# Editing a minibinder against bacterial Immunity protein 51

The starting design is a 73-residue minibinder with two helices, and the prediction finds no reliable way to seat it on its target, bacterial Immunity protein 51. Every structure and outcome here is computed, and none comes from a binding measurement.

Target sequence: MAFNLTHRYGSMDSGSSNSDFLALLRELDDWPEDTEHGSVAVTHESEWSLAASRGGYITFENLEAEGRGERHMDEVPASKILELFRHLVEGNLAAIEQEPWLPGY

Starting design: SREEIEREIARLQAEFRDYSDAFWAQRREYRKAIRATGGDPALEAELAALEEDHSERGNSSYDELKELYQALN

Each candidate is made from the baseline, the best design so far, and its edits carry forward only if it does better. Target residues are always labelled as such; all others belong to the binder.

## 1. Candidate W24Y+S55L+L65V

The edits shrink an aromatic ring on helix 1 and, on helix 2, replace a serine with leucine and shorten a leucine. None of the old residues has a known partner. The modelled interface deteriorates. With neither design reliably placed, contacts cannot explain why.

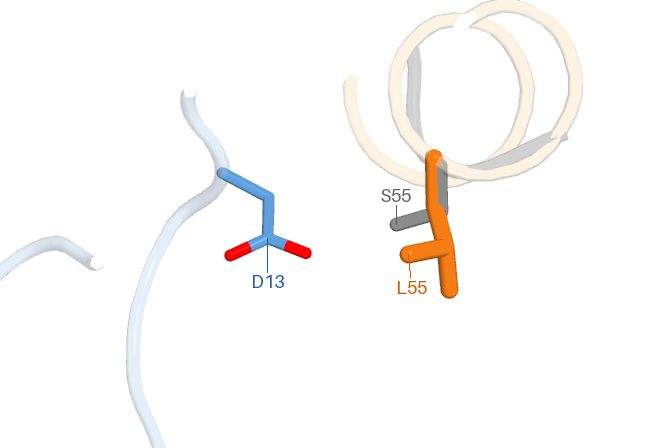
S55L near target D13, with the old binder overlaid on the new pose, the old side chain gray, the new one orange and target residues blue. The close-ups each come from a single predicted structure, whose polar contacts are dashed; the text follows the consensus of the predictions, so the two can differ.

## 2. Candidate Q13Y+R31S+N59S

Helix 1 gains a ring and loses a positive charge, while N59 on helix 2 becomes smaller. Again the old residues have no defined contacts. The modelled interface deteriorates, and the binder's position remains too uncertain to suggest a cause.

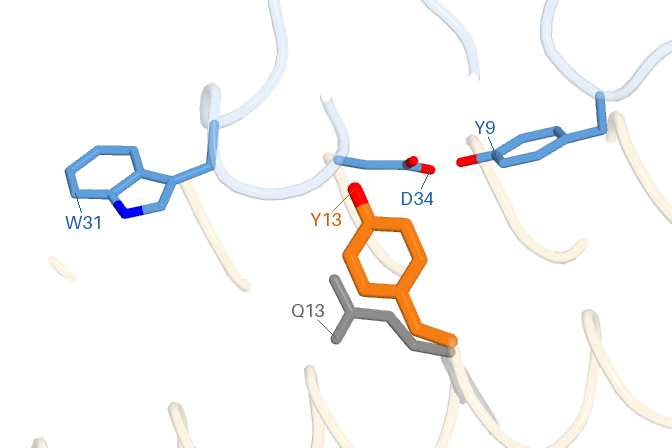
Q13Y with target Y9, W31 and D34, the old binder overlaid on the new pose.

## 3. Candidate L12V+Y62K+Q70E+N73Q

This candidate trims L12 on helix 1, adds opposite charges to helix 2 and lengthens the terminal residue, all at positions without established partners. The result is a deterioration of the modelled interface, still with no dependable pose to interpret.

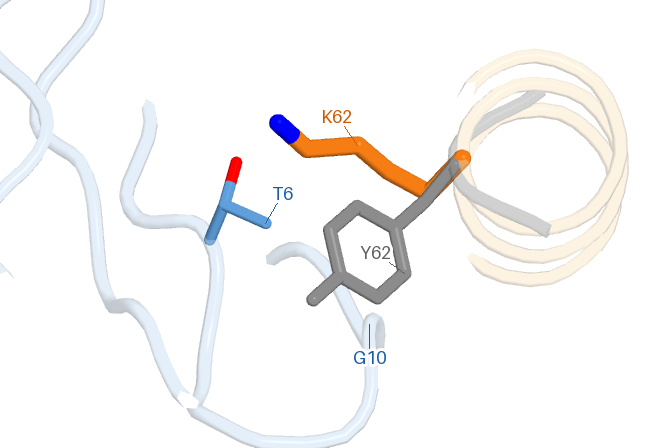
Y62K with target T6 and G10, the old binder overlaid on the new pose.

## 4. Candidate F16G+G58S

Helix 1 loses a phenyl ring and helix 2 gains a small hydroxyl side chain. Neither old residue has an assignable contact. The modelled interface improves, and this becomes the baseline.

The binder now has a defined pose. S58 hydrogen-bonds to the backbone of target Y9 and rests against target G10, while G16 makes no consistent contact. The serine may supply an anchor, or removing phenylalanine may clear an obstruction; the paired edits leave both explanations open.

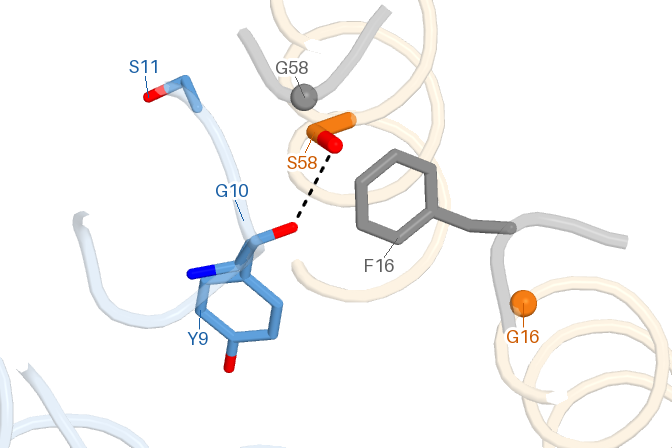
G58S and F16G beside target Y9, G10 and S11.

## 5. Candidate R17M+R28H+Y69S+N73S

On helix 1, R17 forms a salt bridge with target E36, and R28 grazes target L63 and E66. Y69 on helix 2 lies against target W31, E33 and D34, with the terminal N73 brushing the same loop.

The modelled interface deteriorates sharply, and the pose becomes uncertain. Methionine cannot form the salt bridge and serine cannot cover the surface a ring does, so either loss could contribute.

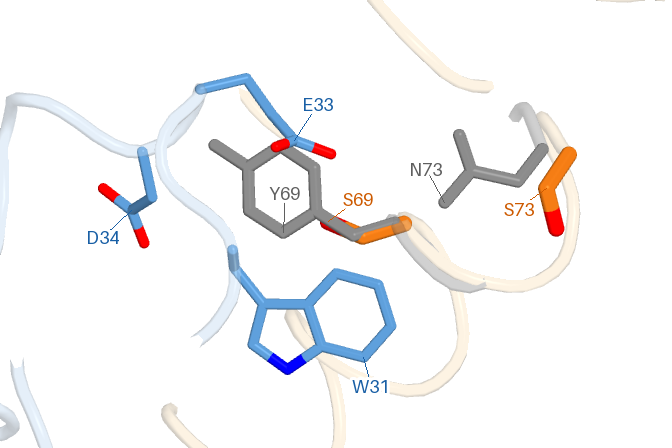
Y69S and N73S overlaid on the baseline pose, with target W31, E33 and D34.

## 6. Candidate S55N+Y62R+K66H

All three edits lie on helix 2. S55 touches target S11 and hydrogen-bonds to the backbone of target M12, Y62 leans on target Y9, and K66 meets target W31. The modelled interface improves greatly, and the edits carry forward.

N55 keeps the backbone bond and adds packing against target M12. R62 stays against target Y9, while H66 contacts both target rings and hydrogen-bonds to target Y9. Elsewhere, H54 gains contact with target G10 and E51 loses target M12. A closer fit along the strand and around the rings probably helps, though no edit is isolated.

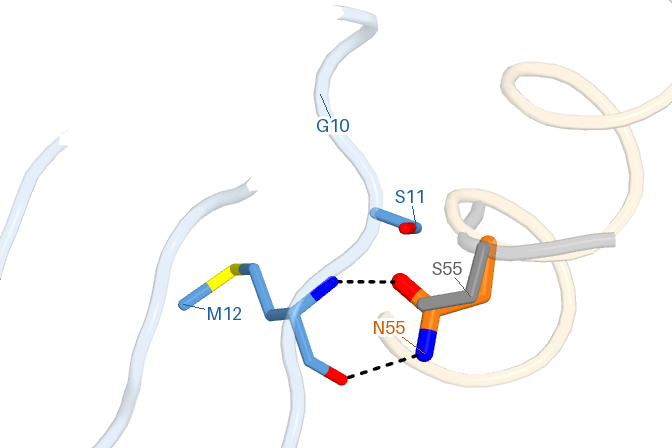
S55N beside target G10, S11 and M12.

## 7. Candidate Q13N+R31N+N59S

On helix 1, Q13 hydrogen-bonds to target D34 and touches target E36. R31 forms salt bridges with target E47 and E64 and bonds to the backbone of target E45. N59 only skims target S11.

A large deterioration of the modelled interface follows, leaving no trustworthy pose. Every replacement is shorter and may fail to reach its partners, but which loss matters is unresolved.

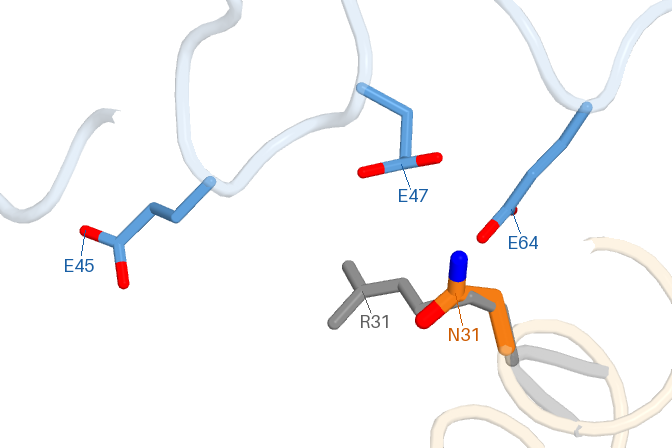
R31N overlaid on the baseline pose, with target E45, E47 and E64.

## 8. Candidate R28W+N55Y

Large aromatics replace R28, now paired with target E66, and N55, which sits against target S11 and M12. The modelled interface deteriorates severely, and the binder loses its defined placement. Tyrosine may be too bulky to preserve asparagine's backbone bond, and tryptophan removes a charge that suits the acidic loop.

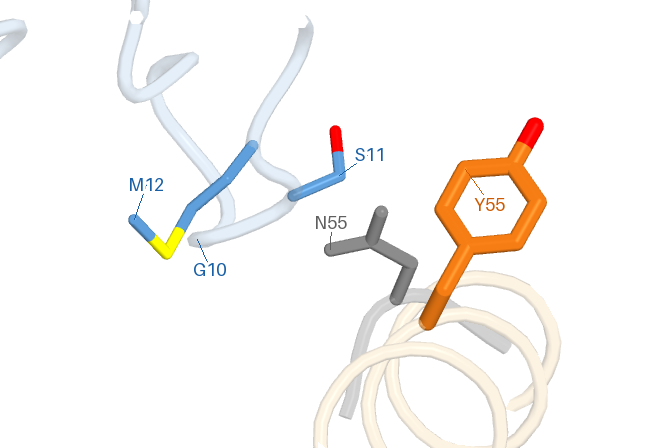
N55Y overlaid on the baseline pose, with target G10, S11 and M12.

## 9. Candidate H54M+N55I

These helix 2 neighbours hydrogen-bond to the backbone of target G10 and M12, respectively. With both made hydrophobic, the modelled interface deteriorates greatly and no clear pose remains. Exposed backbone groups need polar partners, so covering them with nonpolar side chains is a likely cost.

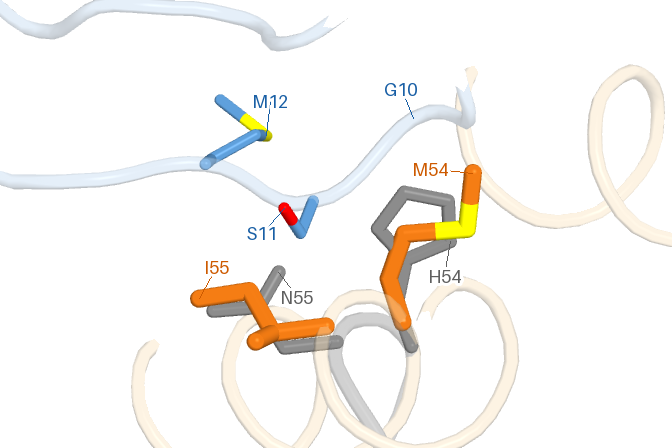
N55I and H54M overlaid on the baseline pose, with target G10, S11 and M12.

## 10. Candidate Q13V+R27K+R35M+L65Y

Along helix 1, Q13 bonds to target D34, while R27 and R35 form salt bridges with target E47 and E64, respectively. L65 on helix 2 lightly contacts target Y9, D34 and H37.

Here the modelled interface deteriorates steeply, and placement becomes unreliable. Valine lacks a polar group, methionine lacks a charge, and tyrosine may crowd the target's loops. Any of these could be responsible.

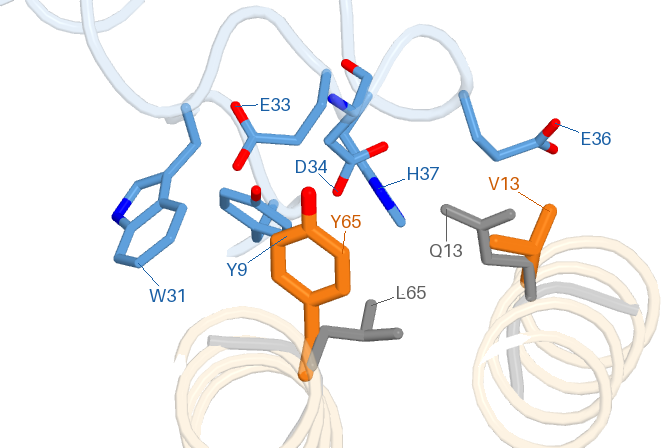
Q13V and L65Y overlaid on the baseline pose, with target Y9, D34, E36 and H37.

## 11. Candidate R62H+H66K+Y69F+N73Q

R62 rests on target Y9, H66 engages target Y9 and W31, and Y69 covers target W31, E33 and D34. N73 has no regular partner. The modelled interface deteriorates, although the pose survives.

H62 and F69 keep their predecessors' contacts, and Q73 reaches target W31. K66, however, loses target Y9 and only grazes target W31. That is the most visible loss, but the other edits may share the cost.

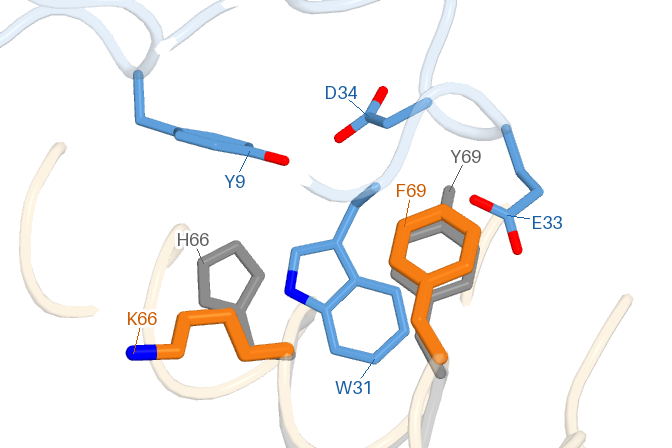
Y69F and H66K beside target Y9, W31, E33 and D34.

## 12. Candidate F23I+R62F+Y69K

F23 on helix 1 presses against target M12, R62 against target Y9, and Y69 against the loop carrying target W31. The modelled interface deteriorates heavily, with no settled pose. Lysine might seem suited to target E33 and D34, but a broad ring may matter more there than charge. The other two edits could also disturb the fit.

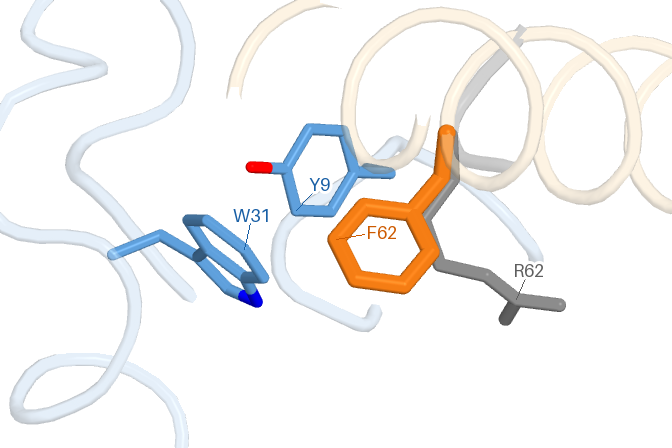
R62F overlaid on the baseline pose, with target Y9 and W31.

## 13. Candidate G16H+R28K+H54N+Y69F

G16 has no lasting contact, R28 pairs with target E66, H54 touches and bonds to target G10, and Y69 covers target W31, E33 and D34. The modelled interface improves, giving a new baseline.

H16 hydrogen-bonds to the backbone of target Y9 and lies against target H37. K28 contacts target E64 and bonds to the backbone of target A65. N54 retains the backbone bond and F69 the packing, while R17 loses packing against target E36 but keeps its salt bridge. Filling a vacant position with a polar ring is a plausible source of the gain, though it is not tested alone.

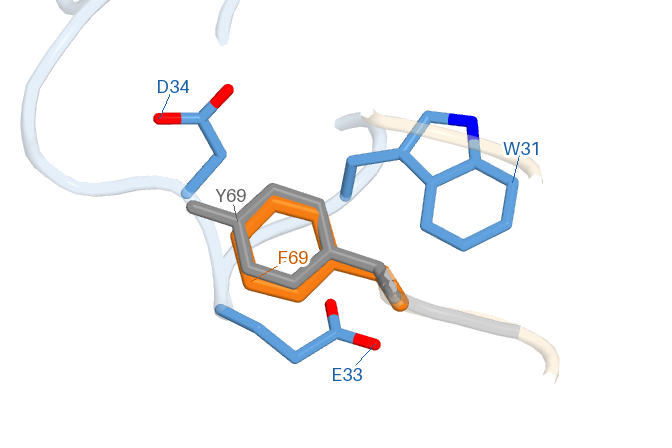
Y69F beside target W31, E33 and D34.

## 14. Candidate R17P+R27Y+H66N

R17 and R27 pair with target E36 and E47, and H66 now hydrogen-bonds to both target Y9 and W31. This set makes the modelled interface deteriorate greatly, and the pose is no longer dependable. Proline tends to disrupt a helix, and losing two charges and the histidine ring probably adds to the damage.

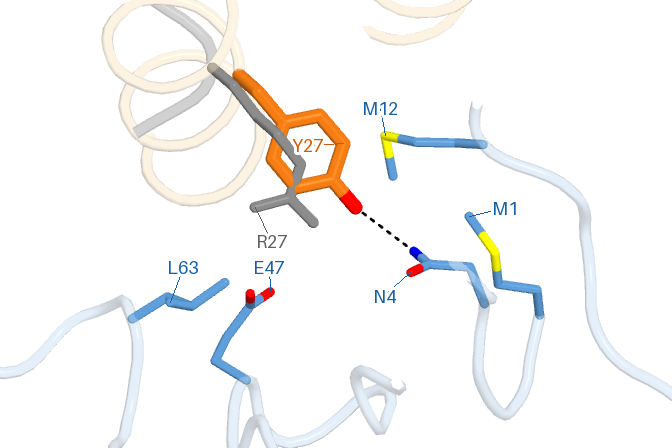
R27Y with target N4, M12, E47 and L63.

## 15. Candidate N59D+R62K+E64Q+H66K

On helix 2, N59 brushes target S11, R62 meets target Y9, and H66 bonds to both target rings. The binder's own E64 has no stable contact. The modelled interface is essentially unchanged, so the baseline stays.

D59 gains a hydrogen bond to target S11, K62 keeps target Y9, and Q64 remains unengaged. K66 retains only packing against target W31. The new bond may offset those lost, so histidine at 66 appears replaceable in some settings.

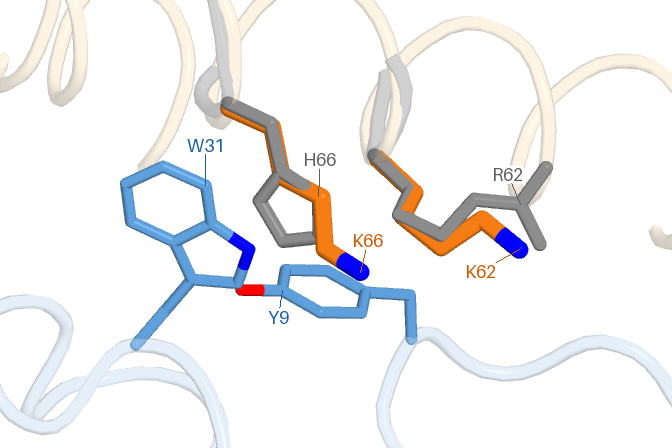
H66K and R62K beside target Y9 and W31.

## 16. Candidate Q13R+H16Q+R27N+R35Y

These helix 1 edits replace the residues that hydrogen-bond to target D34 and the backbone of target Y9, plus arginines paired with target E47 and E64. The modelled interface deteriorates sharply, and new contacts cannot be assigned. Removing two salt bridges from one acidic patch is a possible cause, as is a poorer fit at 13 or 16.

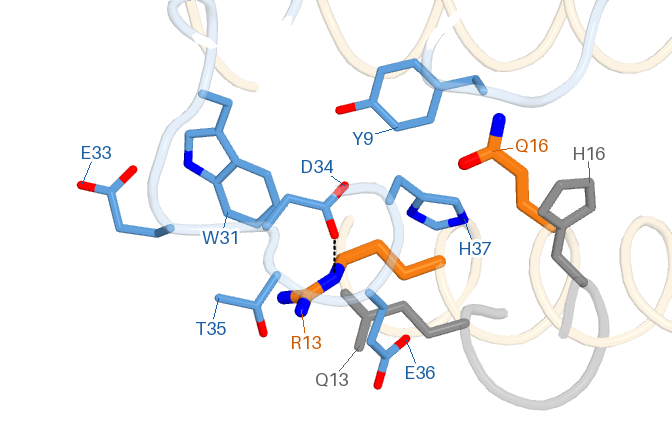
Q13R and H16Q with target Y9, D34, E36 and H37.

## 17. Candidate Q13H+R31A

Q13 contacts target D34 and E36, while R31 links target E45, E47 and E64. The modelled interface holds about level, and the edits are not kept.

H13 reproduces glutamine's hydrogen bond and packing. A31 gives up arginine's polar bonds but touches target E64, against which K32 and R35 now also pack. These neighbours may compensate, which suggests that losing R31 does not by itself explain candidate 7.

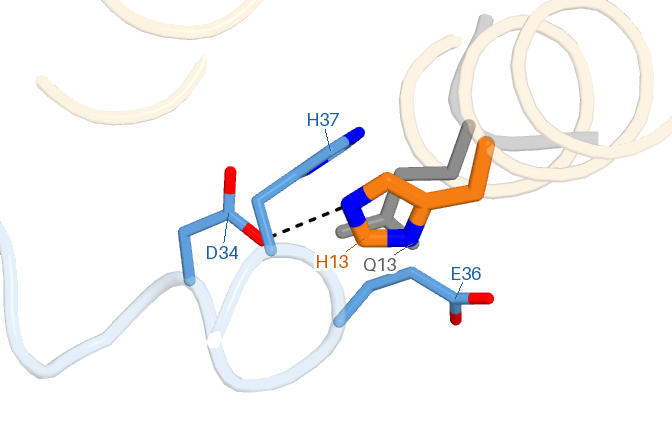
Q13H beside target D34, E36 and H37.

## 18. Candidate R35M+N55F+L65F+F69E

R35 pairs with target E64, N55 bonds to the backbone of target M12, L65 rests on target Y9, and F69 covers target W31, E33 and D34. The modelled interface deteriorates severely, leaving the binder without a clear placement. Glutamate at 69 probably repels the acidic loop, and the edits at 35 and 55 remove groups that made polar bonds.

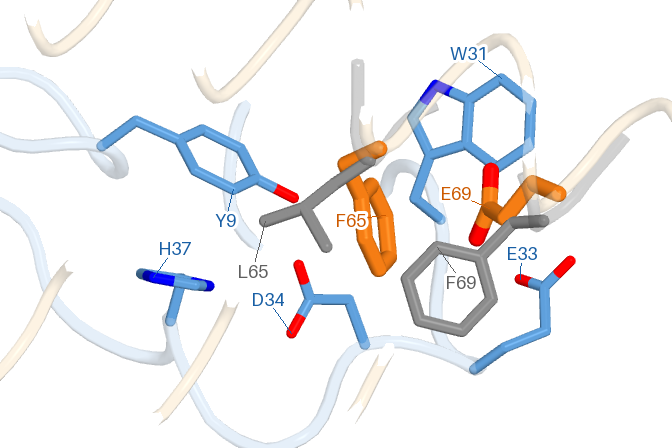
F69E and L65F overlaid on the baseline pose, with target Y9, W31, E33 and D34.

## The best design and what the target favors

Candidate 13 is the best overall, carrying F16H+R28K+H54N+S55N+G58S+Y62R+K66H+Y69F relative to the start. Its modelled interface is greatly improved and confidently predicted.

Final design: SREEIEREIARLQAEHRDYSDAFWAQRKEYRKAIRATGGDPALEAELAALEEDNNERSNSSRDELHELFQALN

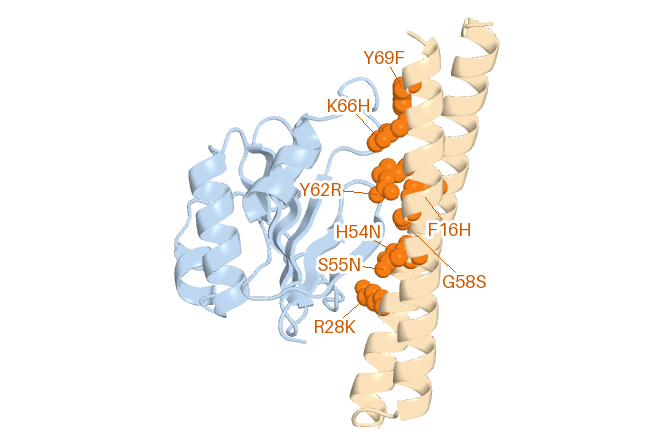
The whole final complex, with the target pale blue, the binder pale orange and side chains that differ from the start as orange spheres.

Because edits always come in groups, preferences at single positions are inferences. The predictions favor polar side chains that hydrogen-bond to the target backbone from Y9 to M12: H16 on helix 1, and the compact N54, N55 and S58 on helix 2. F23 and W24 add hydrophobic packing against target M12.

Around target Y9 and W31, they favor packing from R62, L65, H66, F69 and Q70. Either tyrosine or phenylalanine serves at 69, and lysines at 62 and 66 are tolerated in one combination.

Along helix 1, they favor a hydrogen-bonding glutamine or histidine at 13 for target D34, and positive charges facing target E36, E47, E64 and E66. R17, R27, R31, K32 and R35 supply those salt bridges, although R31 can give way to alanine alongside Q13H.

The predictions argue against bulky or hydrophobic residues at 55, small or charged residues at 69, proline within helix 1, and removing several positive charges at once.